Designing an antibody Fv against Immunity protein 51

The binder covers a helical surface of Immunity protein 51 from Bacillota, formed by residues near the N terminus and a stretch toward the C terminus. The surface mixes charged, polar and nonpolar side chains.

Target sequence: MNFEKQIKPFWWNDSNGSFSVCLNAGDYKPEIFESREDEGCEGNGYDWEALARVFLEEKCEELLEDIEFDSEAGMFCAYSEDSEALKKFVLAFKDACEDSEFILELFSRAEID

Starting design: VH: QVQLQESGPGLVKPSETLSLTCTVSGFSDDEYYLHWVRQAPGKGLEWLGVIQSSGKPYYNTPFTSRLTISVDTSKNQFSLKLSSVTAADTAVYYCARGENNLLEHWGQGTLVTVSS VL: EIVLTQSPDFQSVTPKEKVTITCRASQSLEFNLHWYQQKPDQSPKLLIKHTFLLNSGIPSRFSGSGSGTDFTLTINSLEAEDAATYYCQQNNDALLTFGQGTKLEIK

Predicted structure:
């Protein structure tokens, strides 16, 4: 099975030994962010990053030093020089996103602006 | 909630065609992978093949000449046909489903015995 | 064809012991190795996906590790209900294969 199919709708980039995984905001799991719509949560790339940060901190602590974020309003993006760490991260993060009860509870603790 | 149920004859004569149906509840328009796996009595799991959302099947190499997997999405039914069976095809047959060829949901299995 | 070889074929175990089962692949799988549990007269059940991710509802005493060609399933404190046959499975290519199985029995 192709790794890139496994992580859809996230998509993978490899640019000369620097790796990134990205998600276009808006279509995937919008209900996560609807839970905090009254706080100004729009489900943009920054909201996805907020969710990813709390996930990384609470569930993937061993990857904290390997994963960085570089999101924008339309797109979530995580990157690393360590492809194995980034693959572990996105596999775990997508799995968590597919567990609606878990991910909603987790997002309730995320810091959003 | 996805649920799978195998059905078909429990006894098939040698040289005939084994035919099974898997009925899936909770079927969606999303990408799907539906697999057939069998297990001979006292033996391990043997993957037979898969059908993907495109309708294209993939078969395990030993079965490419005998195995047909098909889908009828209007009935949420998946079919397995295995031709020219022998006693070696006696097994419990499972259908299974999951994203990305990960077998997350399994039917209860149905025993098919190949005997005169 | 990707061949998966499990070890051991059979193990007699005592409750509360730590148990390890290995799976070796004939070629690199990265993280495309998954573990299933099958209790007598039951369908297989997905335990561990992508080498290390515990499937929903599976007790935390189960864990998985490895990458590439060498993979391990660990039960940290065996319960009597864990007596079952365990299979590794790869989906690294379109032709899925299973390991031959490892049967755990209670002493």
């Amino acid at each position: 099975m192709n790794f890139e199919k496994q992580i859809k709708p996230f998509w993978w980039n490899d640019s000369n030994g620097s790796f990134s995984v990205c998600l276009n905001a808006g279509d995937y799991k919008p209900e996560i962010f609807e839970s905090r719509e009254d706080e100004g949560c729009e489900g943009n790339g920054y909201d996805w990053e907020a969710l990813a940060r709390v996930f990384l901190e609470e569930k993937c602590e061993e990857l904290l030093e390997d994963i960085e974020f570089d999101s924008e309003a339309g797109m979530f993006c995580a990157y690393s020089e360590d492809s194995e760490a980034l693959k572990k991260f996105v596999l775990a993060f997508k799995d968590a996103c597919e567990d609606s009860e878990f991910i909603l509870e987790l997002f309730s603790r995320a810091e959003i602006d | 909630q996805v649920q799978l149920q195998e059905s078909g004859p429990g006894l098939v004569k040698p040289s005939e065609t084994l035919s099974l149906t898997c009925t899936v509840s909770g079927f969606s328009d999303d990408e799907y992978y539906l697999h057939w796996v069998r297990q001979a009595p006292g033996k391990g799991l043997e993957w037979l093949g898969v059908i993907q959302s495109s309708g294209k099947p993939y078969y395990n190499t030993p079965f490419t000449s005998r195995l047909t997997i098909s889908v009828d999405t209007s009935k949420n039914q998946f079919s397995l046909k295995l031709s020219s069976v022998t006693a070696a095809d006696t097994a419990v047959y499972y259908c299974a489903r999951g994203e990305n060829n990960l077998l997350e949901h399994w039917g209860q299995g149905t025993l098919v015995t190949v005997s005169s | 064809e990707i061949v998966l070889t499990q070890s051991p074929d059979f193990q007699s175990v005592t409750p509360k012991e730590k148990v390890t089962i290995t799976c070796r692949a004939s070629q690199s799988l990265e993280f495309n190795l998954h573990w299933y549990q099958q209790k007598p007269d039951q369908s297989p059940k997905l335990l561990i996906k992508h080498t290390f991710l515990l499937n929903s509802g599976i007790p935390s005493r189960f864990s998985g590790s490895g990458s590439g060609t060498d993979f391990t399933l660990t039960i940290n404190s065996l319960e009597a209900e864990d007596a079952a046959t365990y299979y590794c499975q790869q989906n690294n290519d379109a032709l899925l294969t299973f390991g031959q199985g490892t049967k755990l029995e209670i002493k």

All structures and binding effects here are model predictions, so experiments might show something different. Binder residues are marked HC (heavy chain) or LC (light chain), unmarked residues belong to the target, and numbering is sequential along each chain. Each trial is compared with the parent sequence, meaning the best design so far.

At the start, LC E30 and LC K49 form salt bridges with target K87 and D95, respectively. LC F31, LC F52 and LC L53 lie along the same stretch of the target. Near its N terminus, HC N100 rests against Q6, LC N32 hydrogen-bonds to Q6, and LC N92 shares a backbone hydrogen bond with M1.

Trial 1. Say we engineer LC L53F + LC D93P into the binder. Gain, loss or no real change? Result: a large predicted loss. In the parent sequence, LC L53 in CDR-L2 sits against target L91, A92 and D95, while LC D93 in CDR-L3 has no steady contact. The variant cannot be placed reliably on the target. A bulky ring may crowd the helix, or proline may distort its loop, but this trial cannot separate the two.

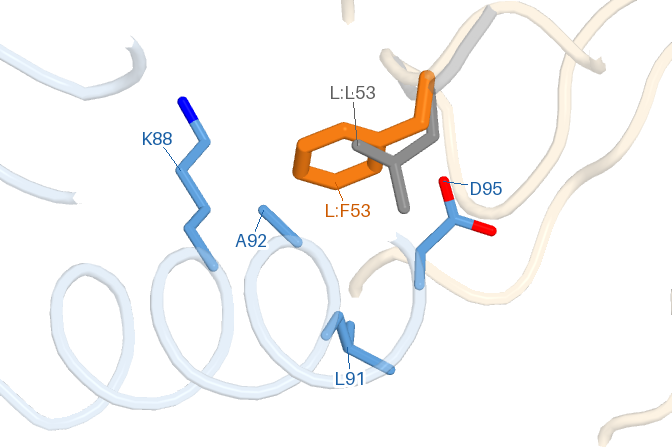
LC L53F is laid onto the earlier pose near target K88, L91, A92 and D95, with the old side chain gray, the new one orange and target residues blue. Only one of the repeated predictions is pictured each time, with dashes for its possible hydrogen bonds; the text follows the consensus of the predictions, so the two can differ.

Trial 2. Does LC F31A outperform the parent sequence? Result: no, it is predicted to underperform badly. The CDR-L1 phenylalanine lies against target E84 and K88, and with alanine no dependable binding arrangement emerges. The ring probably covers the hydrocarbon portions of these charged side chains, which a methyl group cannot do.

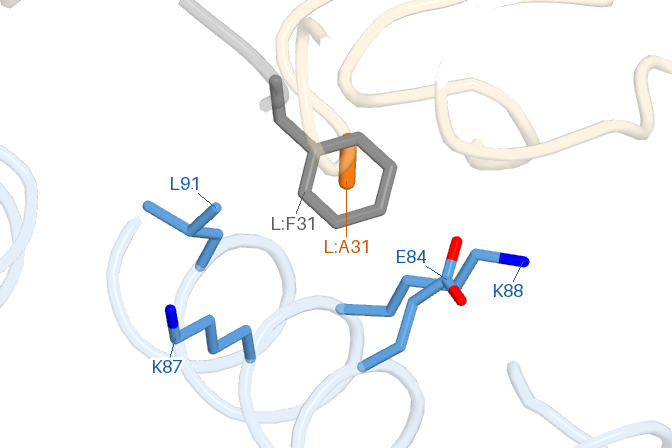
LC F31A is shown with target E84, K87, K88 and L91.

Trial 3. Would dropping HC N100Y + LC F31N mean missing a better binder? Result: no, predicted binding declines sharply. HC N100 in CDR-H3 contacts target Q6 and LC F31 covers E84 and K88, whereas the variant's placement is uncertain. Losing the LC F31 ring is a plausible cause, given trial 2, though the tyrosine may contribute.

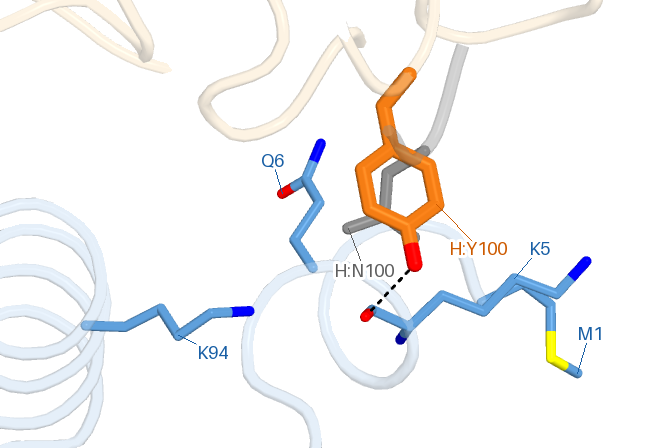
HC N100Y is shown with target M1, K5, Q6 and K94.

Trial 4. Claim: HC Y33I + LC F52D binds better than the parent sequence. Agree or disagree? Result: disagree, it is predicted to bind far worse. HC Y33 in CDR-H1 only grazes target K5, while LC F52 in CDR-L2 leans on K88. The variant finds no convincing fit. Aspartate could in principle pair with lysine, but it gives up the ring's broad packing surface. Neither substitution can be blamed alone.

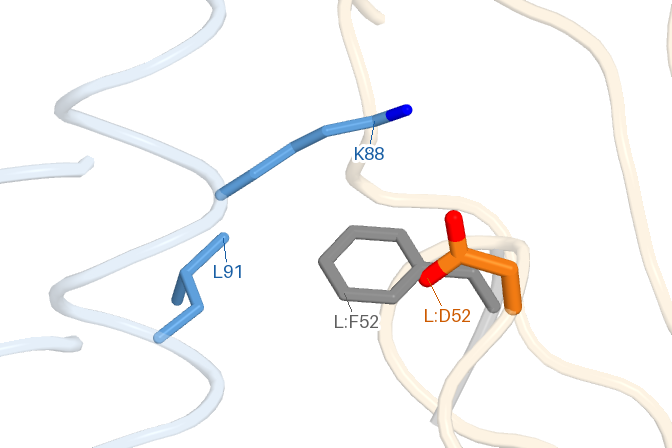
LC F52D is laid onto the earlier pose near target K88 and L91.

Trial 5. What does LC F52Y do to affinity? Result: it greatly lowers predicted affinity. Tyrosine still rests on target K88 and adds a hydrogen bond to its backbone, while LC K49 gains packing against D95. These contacts do not explain the loss, although stripping water from the hydroxyl might cost more than the new bond returns.

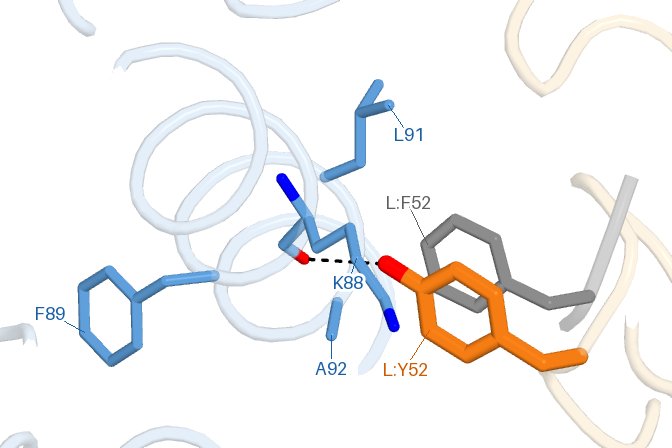
LC F52Y is shown with target K88, F89, L91 and A92.

Trial 6. Suppose we introduce HC N100I + LC L53H. Gain, loss or no real change? Result: a large computed loss. The original residues contact target Q6 and the L91, A92 and D95 patch, respectively, but the variant has no trustworthy pose. Polar histidine may suit that partly nonpolar patch poorly, though this pair alone cannot establish it.

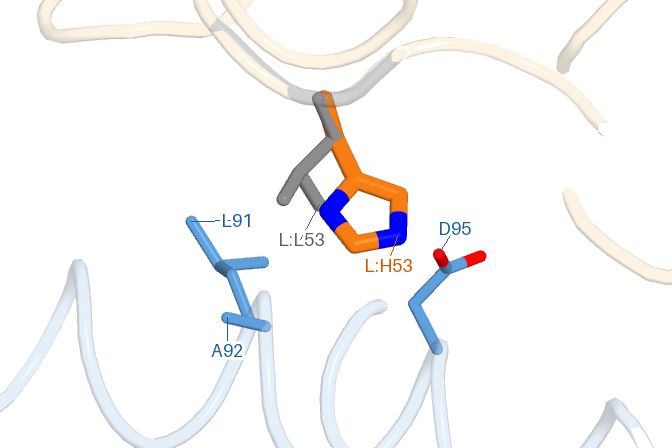
LC L53H is laid onto the earlier pose near target L91, A92 and D95.

Trial 7. Is it fair to say that LC N91R outperforms the parent sequence? Result: no, predicted performance is on par. This CDR-L3 asparagine brushes target M1, and arginine merely brushes N2. The added length and charge appear to find no useful partner.

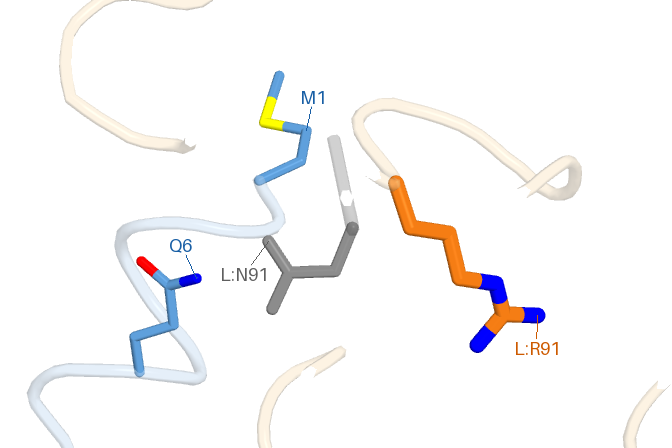
LC N91R is shown with target M1 and Q6.

Trial 8. Would leaving out HC N100I mean missing a better binder? Result: no, it is expected to bind about the same. Isoleucine keeps the contact with target Q6 and also reaches M1, while HC E31 gains a salt bridge to K5, all without net benefit. Because this substitution is tolerated alone, LC L53H becomes the likelier cause of the loss in trial 6.

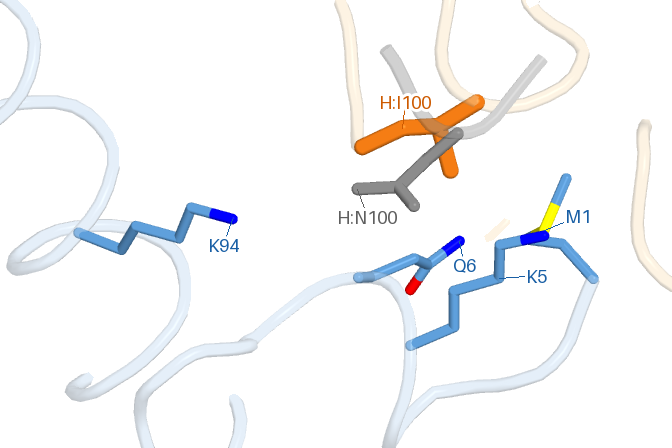
HC N100I is shown with target M1, K5, Q6 and K94.

Trial 9. Claim: HC N100S + LC N92I makes a better binder. Agree or disagree? Result: disagree, modelled binding is about equal. The shorter serine scarcely reaches target Q6. In CDR-L3, LC I92 loses the backbone hydrogen bond with M1 and only skims N2, while LC F31 gains contact with K87. Either the lost contacts matter little or the gain offsets them.

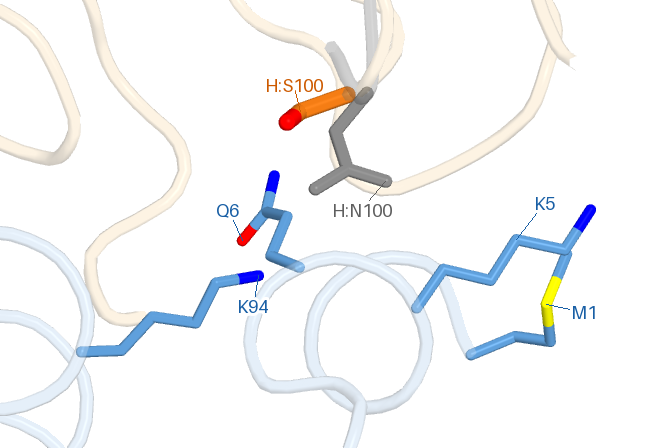
HC N100S is shown with target M1, K5, Q6 and K94.

Trial 10. What does LC E30D do to affinity? Result: it raises predicted affinity, and the variant becomes the parent sequence. This CDR-L1 position keeps its salt bridge to target K87 with a side chain one carbon shorter. LC F31 now also lies against K87, and LC H50 hydrogen-bonds to Q6. The shorter acid may let neighboring residues settle more closely onto the target.

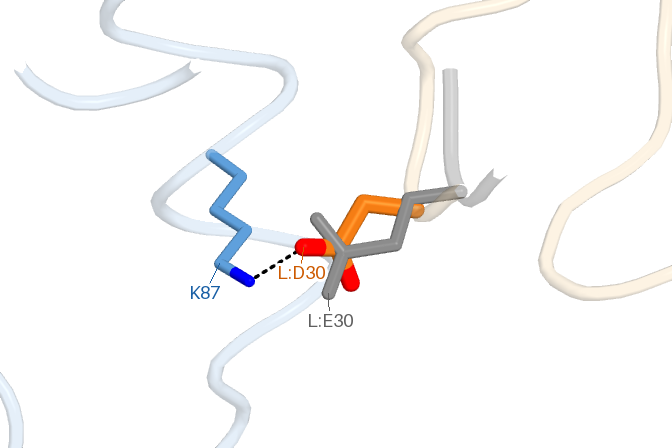
LC E30D is shown with target K87.

Trial 11. Say we add HC N101D + LC N92D. Gain, loss or no real change? Result: a predicted gain, and both substitutions join the parent sequence. HC N101 in CDR-H3 has no steady contact, whereas aspartate forms a salt bridge with target K5. LC position 92 only grazes N2 before and after. HC N100 gains a backbone hydrogen bond with Q6 as LC H50 loses its hydrogen bond there. The new charge pair is a plausible explanation, but neither substitution is tested alone.

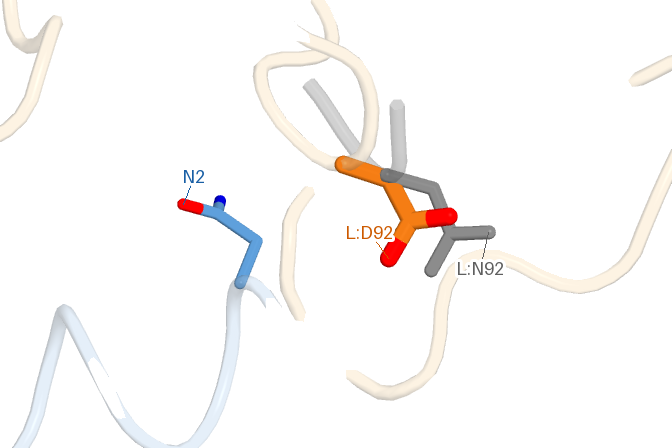
LC N92D is shown with target N2.

Trial 12. Does LC F52W outperform the parent sequence? Result: no, its predicted binding is far weaker. Phenylalanine now contacts target K88 and L91, whereas tryptophan contacts K88 and A92, and the binder shifts. LC L53 loses L91, and Q6 loses its backbone hydrogen bond with HC N100 and its packing with LC H50. New hydrogen bonds from LC N32 to Q6 and between the LC N91 and M1 backbones do not compensate. The larger ring seems to disturb the fit.

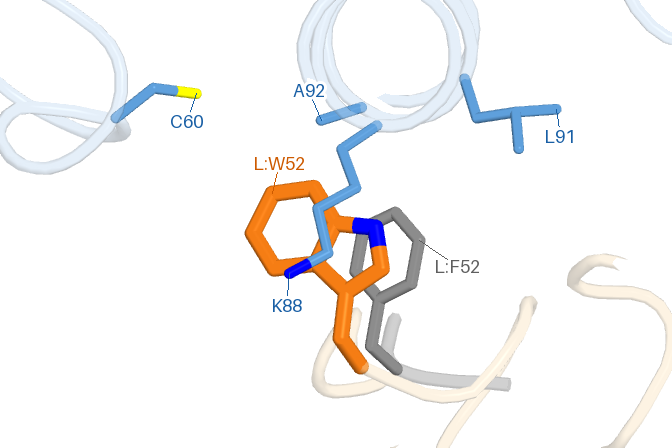
LC F52W is shown with target C60, K88, L91 and A92.

Trial 13. Would discarding LC D30S + LC F52Y mean missing a better binder? Result: no, computed binding falls steeply. Serine gives up the salt bridge and hardly reaches target K87. Tyrosine again rests on K88 and hydrogen-bonds to its backbone, but lacks phenylalanine's contact with L91. LC F52Y is already harmful alone in trial 5, so the cost of losing the salt bridge remains unclear.

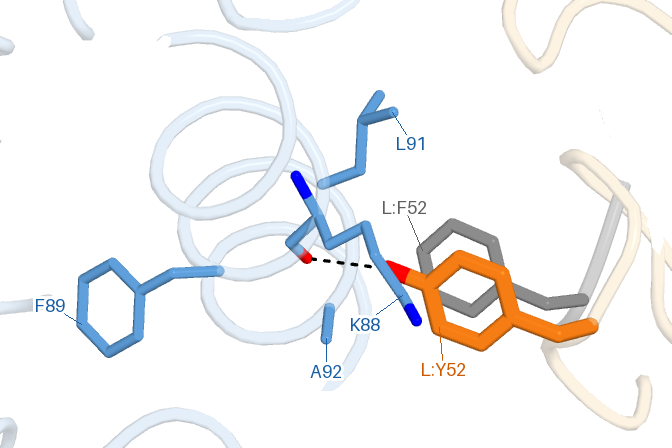
LC F52Y is shown with target K88, F89, L91 and A92.

Trial 14. Claim: HC L34I improves on the parent sequence. Agree or disagree? Result: disagree, predicted binding is about equal. Neither side chain at this CDR-H1 position makes steady contact with the target, so exchanging similar nonpolar residues probably leaves the interface undisturbed.

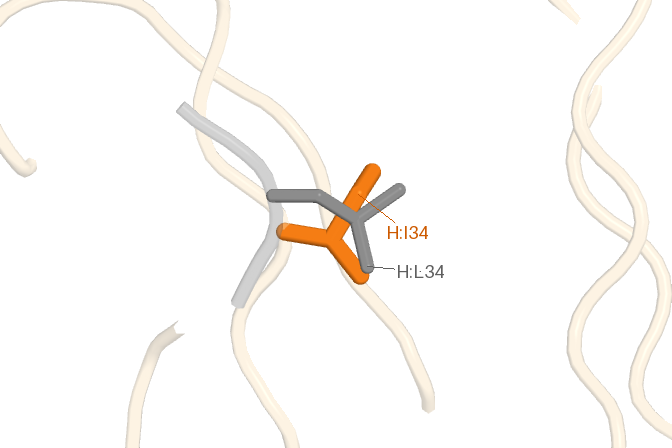
HC L34I is shown with no target residue close enough to be drawn.

Trial 15. What does HC G98E + HC N100R do to affinity? Result: it leaves predicted affinity essentially unchanged. HC position 98 in CDR-H3 has no steady contact either way. Arginine trades asparagine's contacts with Q6 for packing against target E98. HC D101 gains contact with M1, and LC N32 hydrogen-bonds to Q6 and the M1 backbone. Meanwhile, LC H50 loses its packing with Q6 and L91, and LC N91 loses its backbone hydrogen bond with N2. These changes appear to balance.

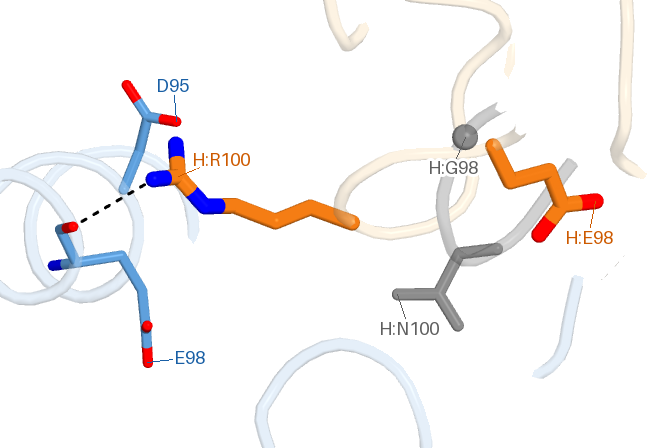
HC G98E + HC N100R is shown near target D95 and E98, with the old binder laid onto the new pose.

Trial 16. Suppose we introduce HC Y33W. Gain, loss or no real change? Result: no real change is predicted. Both rings make only glancing contact with target K5, so the larger one apparently adds little useful surface.

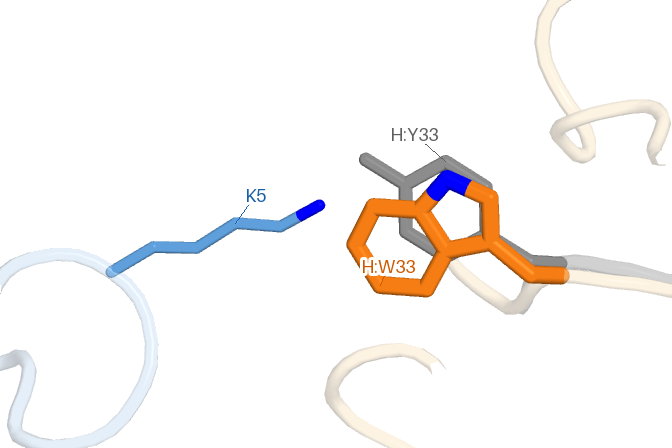
HC Y33W is shown with target K5.

The best design is the one from trial 11, carrying HC N101D + LC E30D + LC N92D. It is predicted to bind far better than the starting design, and its interface is modelled with moderate confidence.

Final design: VH: QVQLQESGPGLVKPSETLSLTCTVSGFSDDEYYLHWVRQAPGKGLEWLGVIQSSGKPYYNTPFTSRLTISVDTSKNQFSLKLSSVTAADTAVYYCARGENDLLEHWGQGTLVTVSS VL: EIVLTQSPDFQSVTPKEKVTITCRASQSLDFNLHWYQQKPDQSPKLLIKHTFLLNSGIPSRFSGSGSGTDFTLTINSLEAEDAATYYCQQNDDALLTFGQGTKLEIK

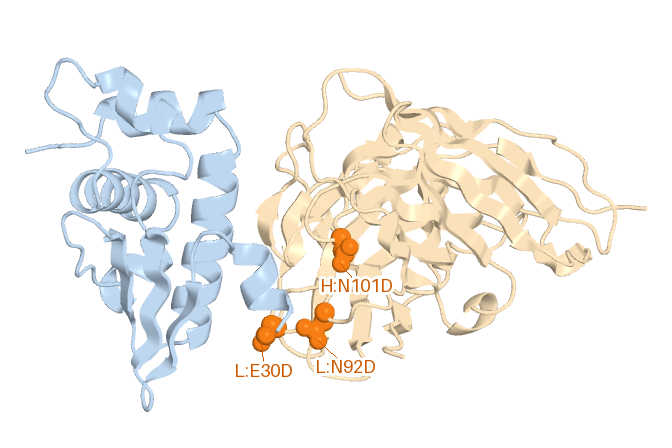
The final complex is shown with the target pale blue, the binder pale orange and the side chains that differ from the start as orange spheres.

Against this target, the predictions favor a closely fitted nonpolar center. LC F31 covers target E84, K87, K88 and L91, LC F52 covers K88 and L91, and LC L53 covers L91, A92 and D95. They favor keeping both phenylalanines and, on less direct evidence, the leucine. The changes to avoid are shrinking LC F31 and giving LC F52 a hydroxyl or a larger ring, and probably also putting a charge at LC F52 or a ring at LC L53.

Around that center, the predictions favor complementary charges: the short acid LC D30 facing target K87, and HC D101 facing K5, the latter tested only together with LC D92. The framework contacts from LC K49 to D95 and LC S67 to E84 also belong to the modelled interface, as does LC H50 against Q6 and L91, though none of these positions is varied. HC N100 and LC N91 tolerate some different side chains, but extra bulk or contacts there bring no predicted gain.